# Substitutions in a minibinder against a DUF7683 domain-containing protein

The target is a DUF7683 domain-containing protein from Gammaproteobacteria.

Target sequence: MIDQEFSVRRFVTEYSNETETLLADYELVAFNLEAFQSALGVSSEDPMFDCYEIGPHHVVFLTQCLAIMPAWDFSRRSYYIEASAV

Starting minibinder sequence: HKRRRKRILQRYLRKRARFKKRIQTLKARKILSKMGKVLGKMAIIIRRGGDDDDDDDEFNNLISEFEDLQDKFIKVAKEEGVVIDADDDDDDDD

The predicted pose of the binder on its target:
């Protein structure tokens, strides 16, 4: 609803801790705002336009939301949920 | 008020998306994240529908905060060799 109103799409972004640059992004195939608010511990009023860090404990939840799964490597990479207007 | 606030939020969301495309480092992401917090607060005000002086002040403070973050982002980009034009693209201001 808010994503359609403001033409927002949602991604997992993958950054190298070594180069400190973006390596890839993975568009979410299913973004349910209430589910992500609950999974990431944010308020039900929050439209989640911030960047939200993904930890290992989020991986099972995200399995349902991605067509292409990152090769998770939390020791060398940082992952975030991000919103972007299109 | 609500229609105007929505246009401002849309313009800023588009601006942040353009900035993200121009520079894709962890340092730049930190500023984009702060912008995202401001944009989220704007969206909350818009959905509440309030129209009193406190709501106007709060929204105007968020505008100022976003503009400050934009200035910081342009500075960080310049340090990394990326020139971002400070001119607002006001063509969408209708």
């Amino acid at each position: 609803m808010i994503d359609q109103e403001f033409s927002v799409r949602r991604f997992v972004t993958e950054y190298s801790n070594e180069t400190e640059t973006l390596l890839a992004d993975y568009e979410l195939v299913a973004f349910n705002l209430e589910a992500f608010q609950s999974a990431l511990g944010v308020s039900s009023e929050d439209p989640m336009f911030d960047c939200y860090e993904i930890g290992p404990h989020h991986v099972v939840f995200l399995t349902q939301c991605l067509a292409i799964m990152p090769a998770w490597d939390f020791s060398r990479r940082s992952y975030y949920i991000e919103a972007s207007a299109v | 008020h609500k229609r105007r606030r929505k246009r401002i939020l849309q313009r800023y969301l588009r601006k942040r998306a353009r900035f993200k495309k121009r520079i894709q480092t962890l340092k730049a992401r930190k500023i984009l994240s702060k912008m995202g917090k401001v944009l989220g607060k704007m969206a909350i005000i818009i959905r509440r529908g309030g129209d009193d002086d406190d709501d106007d002040d709060e929204f105007n403070n968020l505008i100022s905060e976003f503009e400050d973050l934009q200035d910081k982002f342009i500075k960080v980009a310049k340090e990394e060799g990326v020139v971002i034009d400070a001119d607002d693209d006001d063509d969408d201001d209708d």

All structures and binding outcomes described here are computed predictions, not measurements.

## The surface around target Phe6, Phe49 and Ala85

The first design makes the substitution Leu39Ile in the binder's second helix, and it comes out behind the starting sequence, which serves as the reference. Both side chains rest against target Phe49, so the contacts do not explain the loss. Isoleucine branches closer to the backbone and may suit the helix less well.

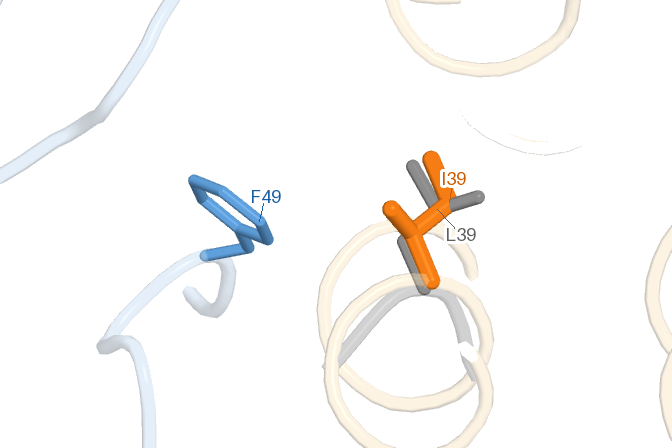
Binder Leu39Ile beside target Phe49, with the old side chain in gray, the new one in orange and the target in blue. Here and below, any dashes link polar atoms that lie close in one sampled model; the text follows the consensus of the predictions, so the two can differ.

Ala17Pro, in the binder's first helix, is far inferior by the score. Alanine lies against target Ala85, whereas the proline variant cannot be placed reliably on the target. Proline lacks the amide hydrogen needed for helical hydrogen bonding and probably distorts this stretch.

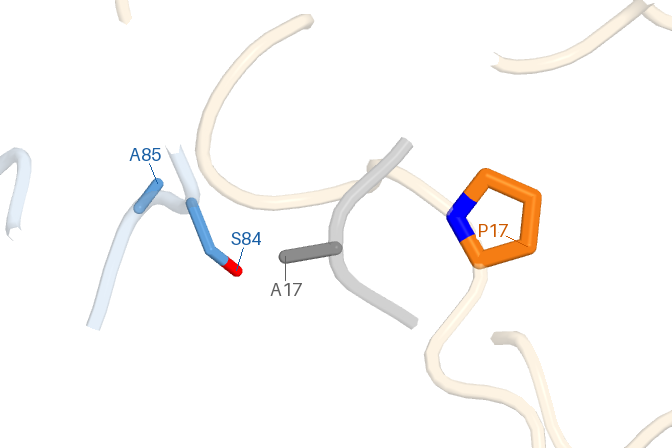
Ala17Pro, laid onto the earlier design's pose, with target Ser84 and Ala85.

With Leu9Phe in the first helix, the design falls far behind in the prediction. Leucine contacts target Phe6, and the new ring reaches both Phe6 and Phe49. However, binder Lys6, Gln10 and Leu13 all lose their packing against target Phe6, which now meets binder Ala43 and Ile46, while Leu13 picks up target Ala85. The larger side chain seems to rearrange a cluster that fits better around leucine.

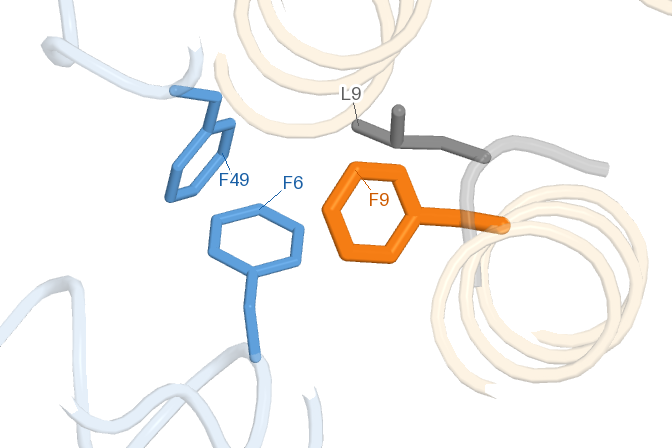
Leu9Phe with target Phe6 and Phe49.

Arg16His, further along that helix, also comes out far behind. Arginine hydrogen-bonds to the backbone of target Phe49 and Ala83, while histidine only grazes Phe49 and is presumably too short to bridge the two. Binder Ala17 gains contact with target Ser84, and binder Arg29 trades its hydrogen bond to target Tyr80 for a salt bridge with Glu82, without making up the deficit.

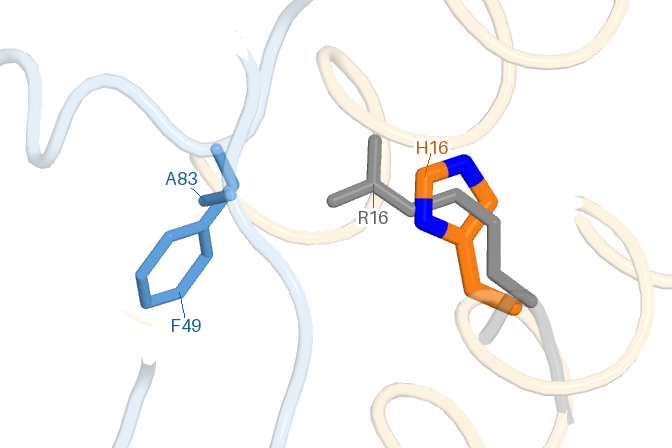
Arg16His with target Phe49 and Ala83.

## The contact face of the second helix

By the score, binder Ser33Tyr is far inferior to the reference, which is still the starting sequence. Serine hydrogen-bonds to target Asp50 and touches Cys51, and tyrosine keeps only the Cys51 contact. Elsewhere, binder Gln24 loses its backbone hydrogen bond with target Leu22 and engages target Tyr15, binder Leu26 leaves Tyr15, and binder Arg16 loses its bond to target Phe49. Such widespread changes suggest that the ring is too bulky here.

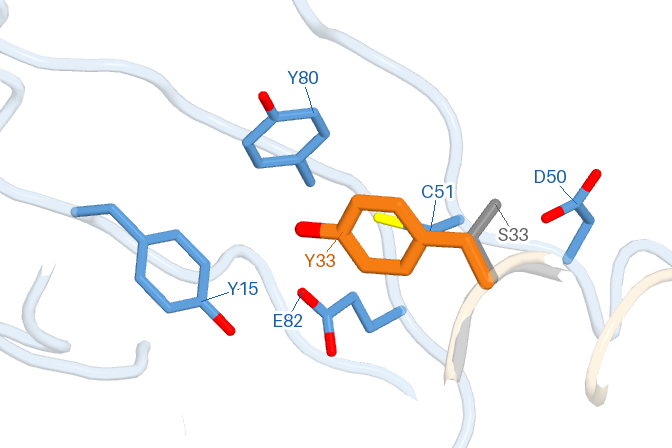
Ser33Tyr among target Tyr15, Asp50, Cys51, Tyr80 and Glu82.

Binder Ala43Tyr comes out ahead in the prediction and becomes the reference. Alanine scarcely reaches target Ile2, Pro47 and Phe49, whereas tyrosine settles against Ile2, Phe6 and Pro47. Its ring probably covers a hydrophobic patch that a methyl group leaves open.

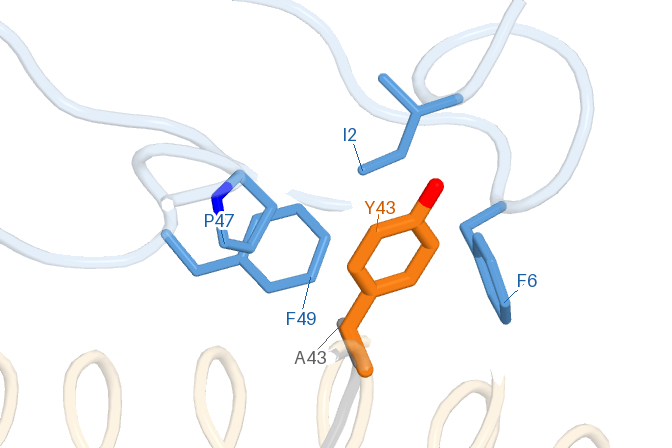
Ala43Tyr with target Ile2, Phe6, Pro47 and Phe49.

On this background, binder Ser33Ala is level by the score and is not kept. The hydrogen bond to target Asp50 disappears, contact with Cys51 becomes marginal, and binder Lys37 no longer leans on Asp50. The serine's bond therefore looks dispensable, which supports size as the problem with tyrosine.

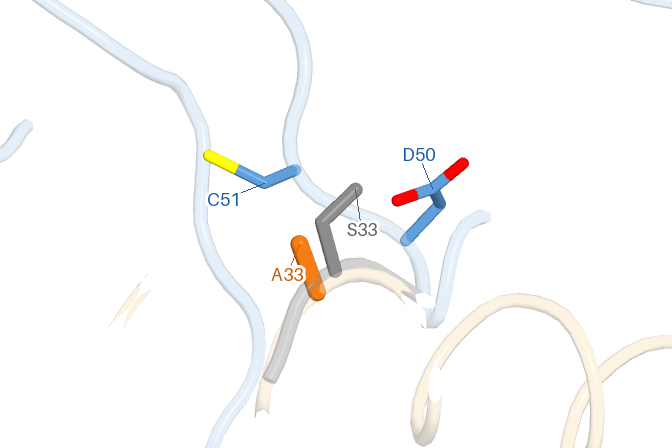
Ser33Ala beside target Asp50 and Cys51.

Gly36Trp puts the binder far behind the reference. Glycine sits at the edge of contact with target Phe49 and Asp50, and with tryptophan the prediction finds no dependable binding arrangement. The helix likely passes too close to this target loop to admit an indole ring.

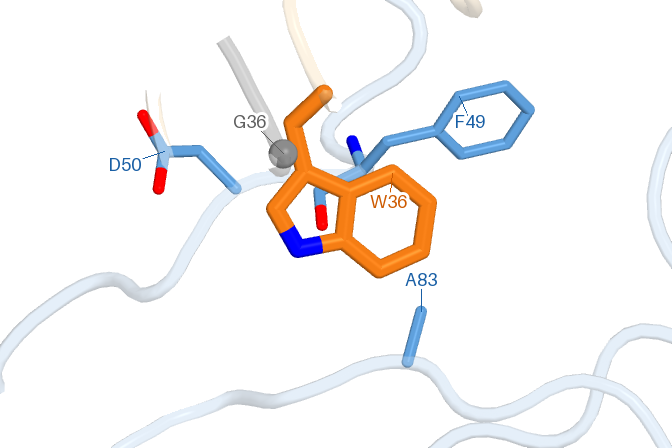
Gly36Trp with target Phe49, Asp50 and Ala83.

The design with binder Arg29Leu is superior by the score, so the reference now carries Arg29Leu/Ala43Tyr. Arginine lies against target Tyr15, Cys51 and Tyr80 and hydrogen-bonds to Tyr80. Leucine gives up that bond but keeps the packing, and binder Lys20 gains a hydrogen bond to target Tyr15. A compact nonpolar side chain may suit this largely aromatic site better than a flexible, charged one.

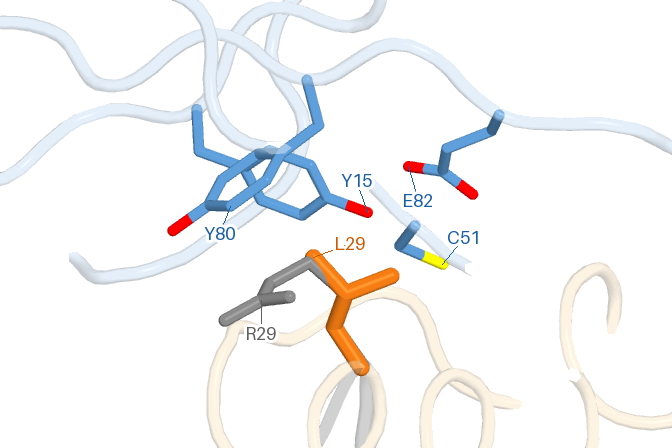
Arg29Leu with target Tyr15, Cys51, Tyr80 and Glu82.

## The first helix beside target Glu5 and Phe6

Binder Leu9Ile ties with the reference and is set aside. In the reference, leucine touches both target Phe6 and Phe49, and isoleucine retains only Phe6. Meanwhile, binder Lys6 gains packing against target Glu5, and binder Gln10 hydrogen-bonds to the Glu5 backbone. An aliphatic side chain of leucine's size seems to be tolerated where the larger phenylalanine is not.

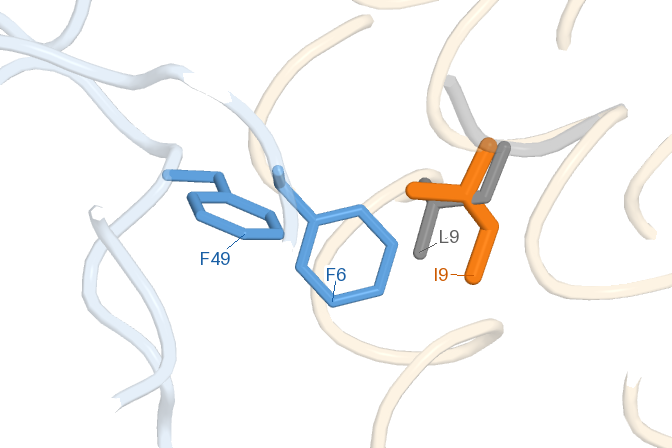
Leu9Ile with target Phe6 and Phe49.

Shortening the next binder residue with Gln10Ser leaves the score essentially unchanged. Serine contacts target Phe6 as glutamine does, so a long side chain appears unnecessary.

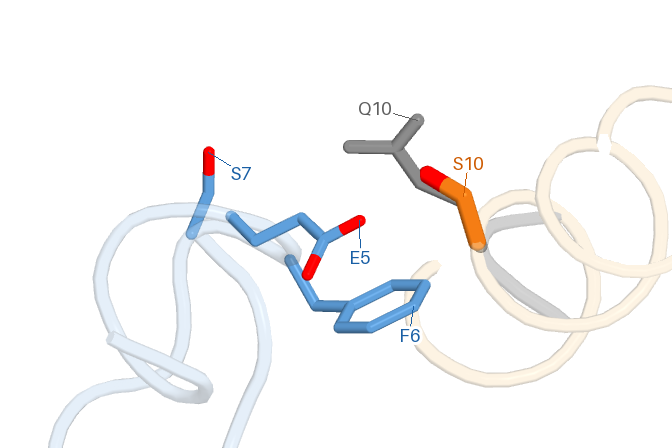
Gln10Ser near target Glu5, Phe6 and Ser7.

Gln10Leu comes out neither ahead nor behind. Leucine also meets target Phe6, and its hydrophobicity brings no evident benefit. The position seems to accept varied chemistry, and the reference retains glutamine.

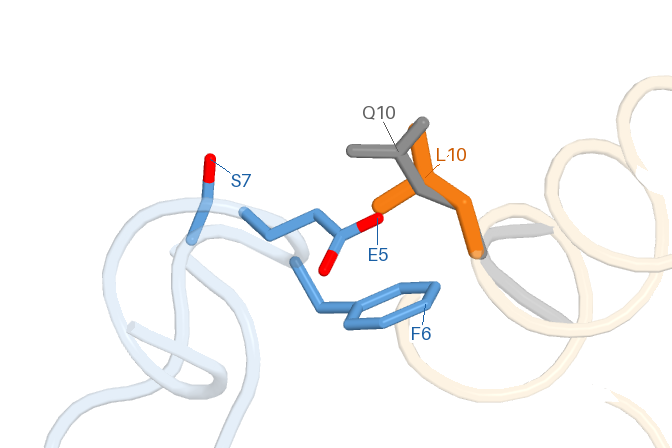
Gln10Leu near target Glu5, Phe6 and Ser7.

## The target's Glu45–Phe49 loop and C-terminal strand

Binder Leu39Phe is on a par with the reference and is not carried forward. The ring takes over leucine's contact with target Phe49, which binder Leu9 ceases to touch. Binder Lys6 adds packing with target Glu5, and binder Gln10 bonds to that residue's backbone. Since position 39 accepts a larger residue, the earlier loss with isoleucine more plausibly reflects branching than volume.

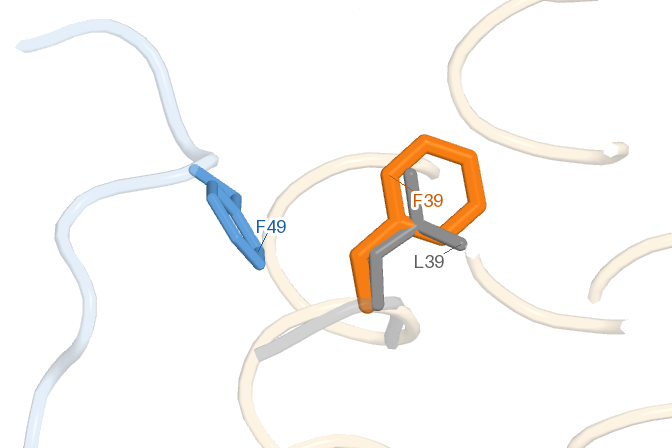
Leu39Phe beside target Phe49.

Arg14Ala, in the binder's first helix, makes no appreciable difference to the score, and the reference stands. Either residue only brushes target Ala85, so the arginine probably contributes little to the interface.

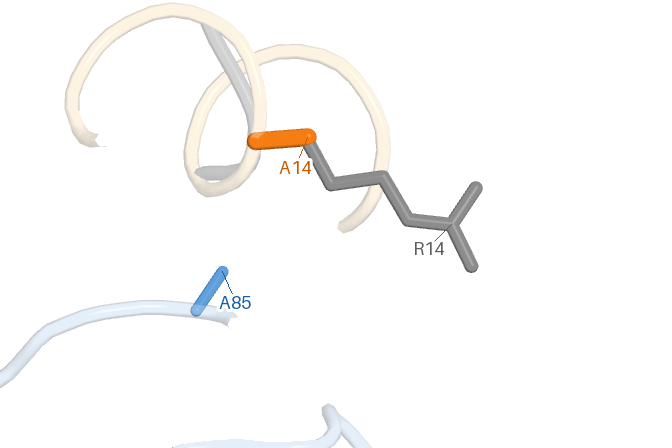
Arg14Ala beside target Ala85.

In the second helix, Ile44Leu comes out even in the prediction and is not adopted. Both isomers lie against target Glu45, a contact that appears insensitive to where the side chain branches.

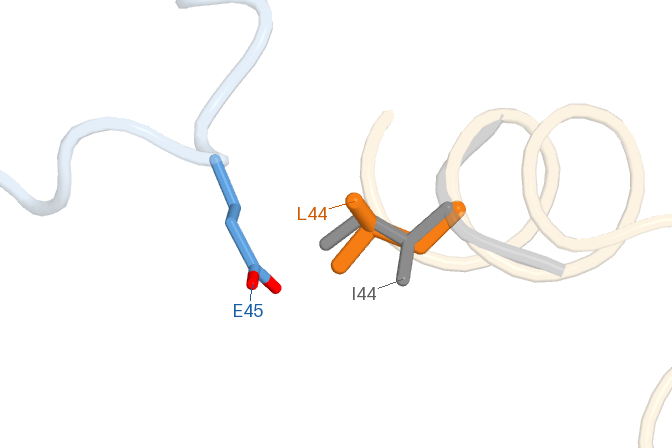
Ile44Leu beside target Glu45.

Leu13Tyr, in the first helix, is far inferior by the score. Leucine sits against target Phe6 and Phe49. Tyrosine keeps Phe49 but leaves Phe6, reaching target Val8, Ala83, Ser84 and Ala85 and hydrogen-bonding to the Ser84 backbone. Binder Arg14 gains packing with target Ala85, while binder Leu9 loses target Phe49. The wider footprint apparently cannot replace the fit of the two leucines against the target's phenylalanines.

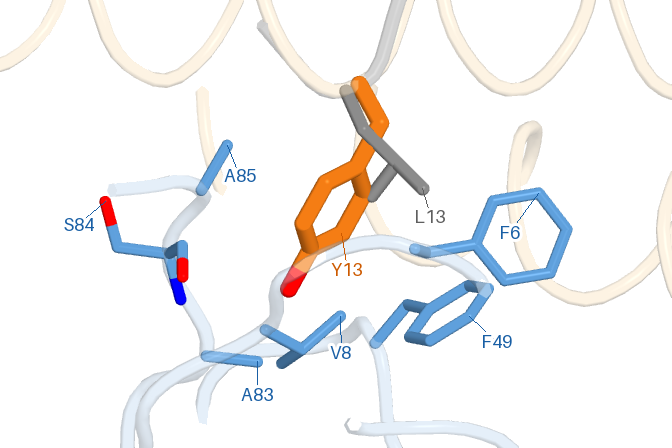
Leu13Tyr among target Phe6, Val8, Phe49, Ala83, Ser84 and Ala85.

## The interface as a whole

The best design is Arg29Leu/Ala43Tyr, which comes out far ahead of the starting binder and has a confidently predicted interface.

Final sequence: HKRRRKRILQRYLRKRARFKKRIQTLKALKILSKMGKVLGKMYIIIRRGGDDDDDDDEFNNLISEFEDLQDKFIKVAKEEGVVIDADDDDDDDD

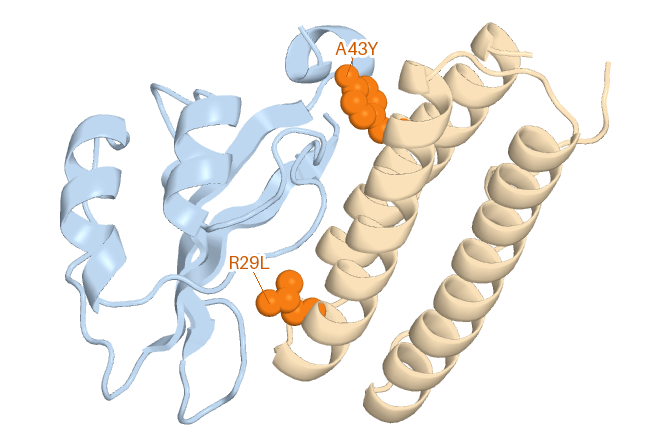
The final complex, with the target in pale blue, the binder in pale orange and the Arg29Leu/Ala43Tyr side chains as orange spheres.

The predictions favor a binder that covers two aromatic regions of the target with well-fitted, largely nonpolar side chains. Around target Phe6 and Phe49, this means leucine at binder position 13, leucine or isoleucine at 9, leucine or phenylalanine at 39, and a tyrosine at 43 that extends to target Ile2 and Pro47. Against target Tyr15, Cys51 and Tyr80, leucine is preferred over arginine at binder position 29.

Among polar contacts, the predictions favor keeping binder Arg16, which reaches the target backbone at Phe49 and Ala83. The best design also retains a salt bridge from binder Lys20 to target Glu82 and backbone bonds from binder Gln24 and Leu26 to target Leu22 and Glu20, though no substitution tests these directly. Binder positions 10, 14 and 44 tolerate the replacements tried.

The predictions also favor keeping binder positions 33 and 36 small, and avoiding proline at 17, isoleucine at 39 and aromatic rings at 9 and 13, even where a ring reaches more of the target.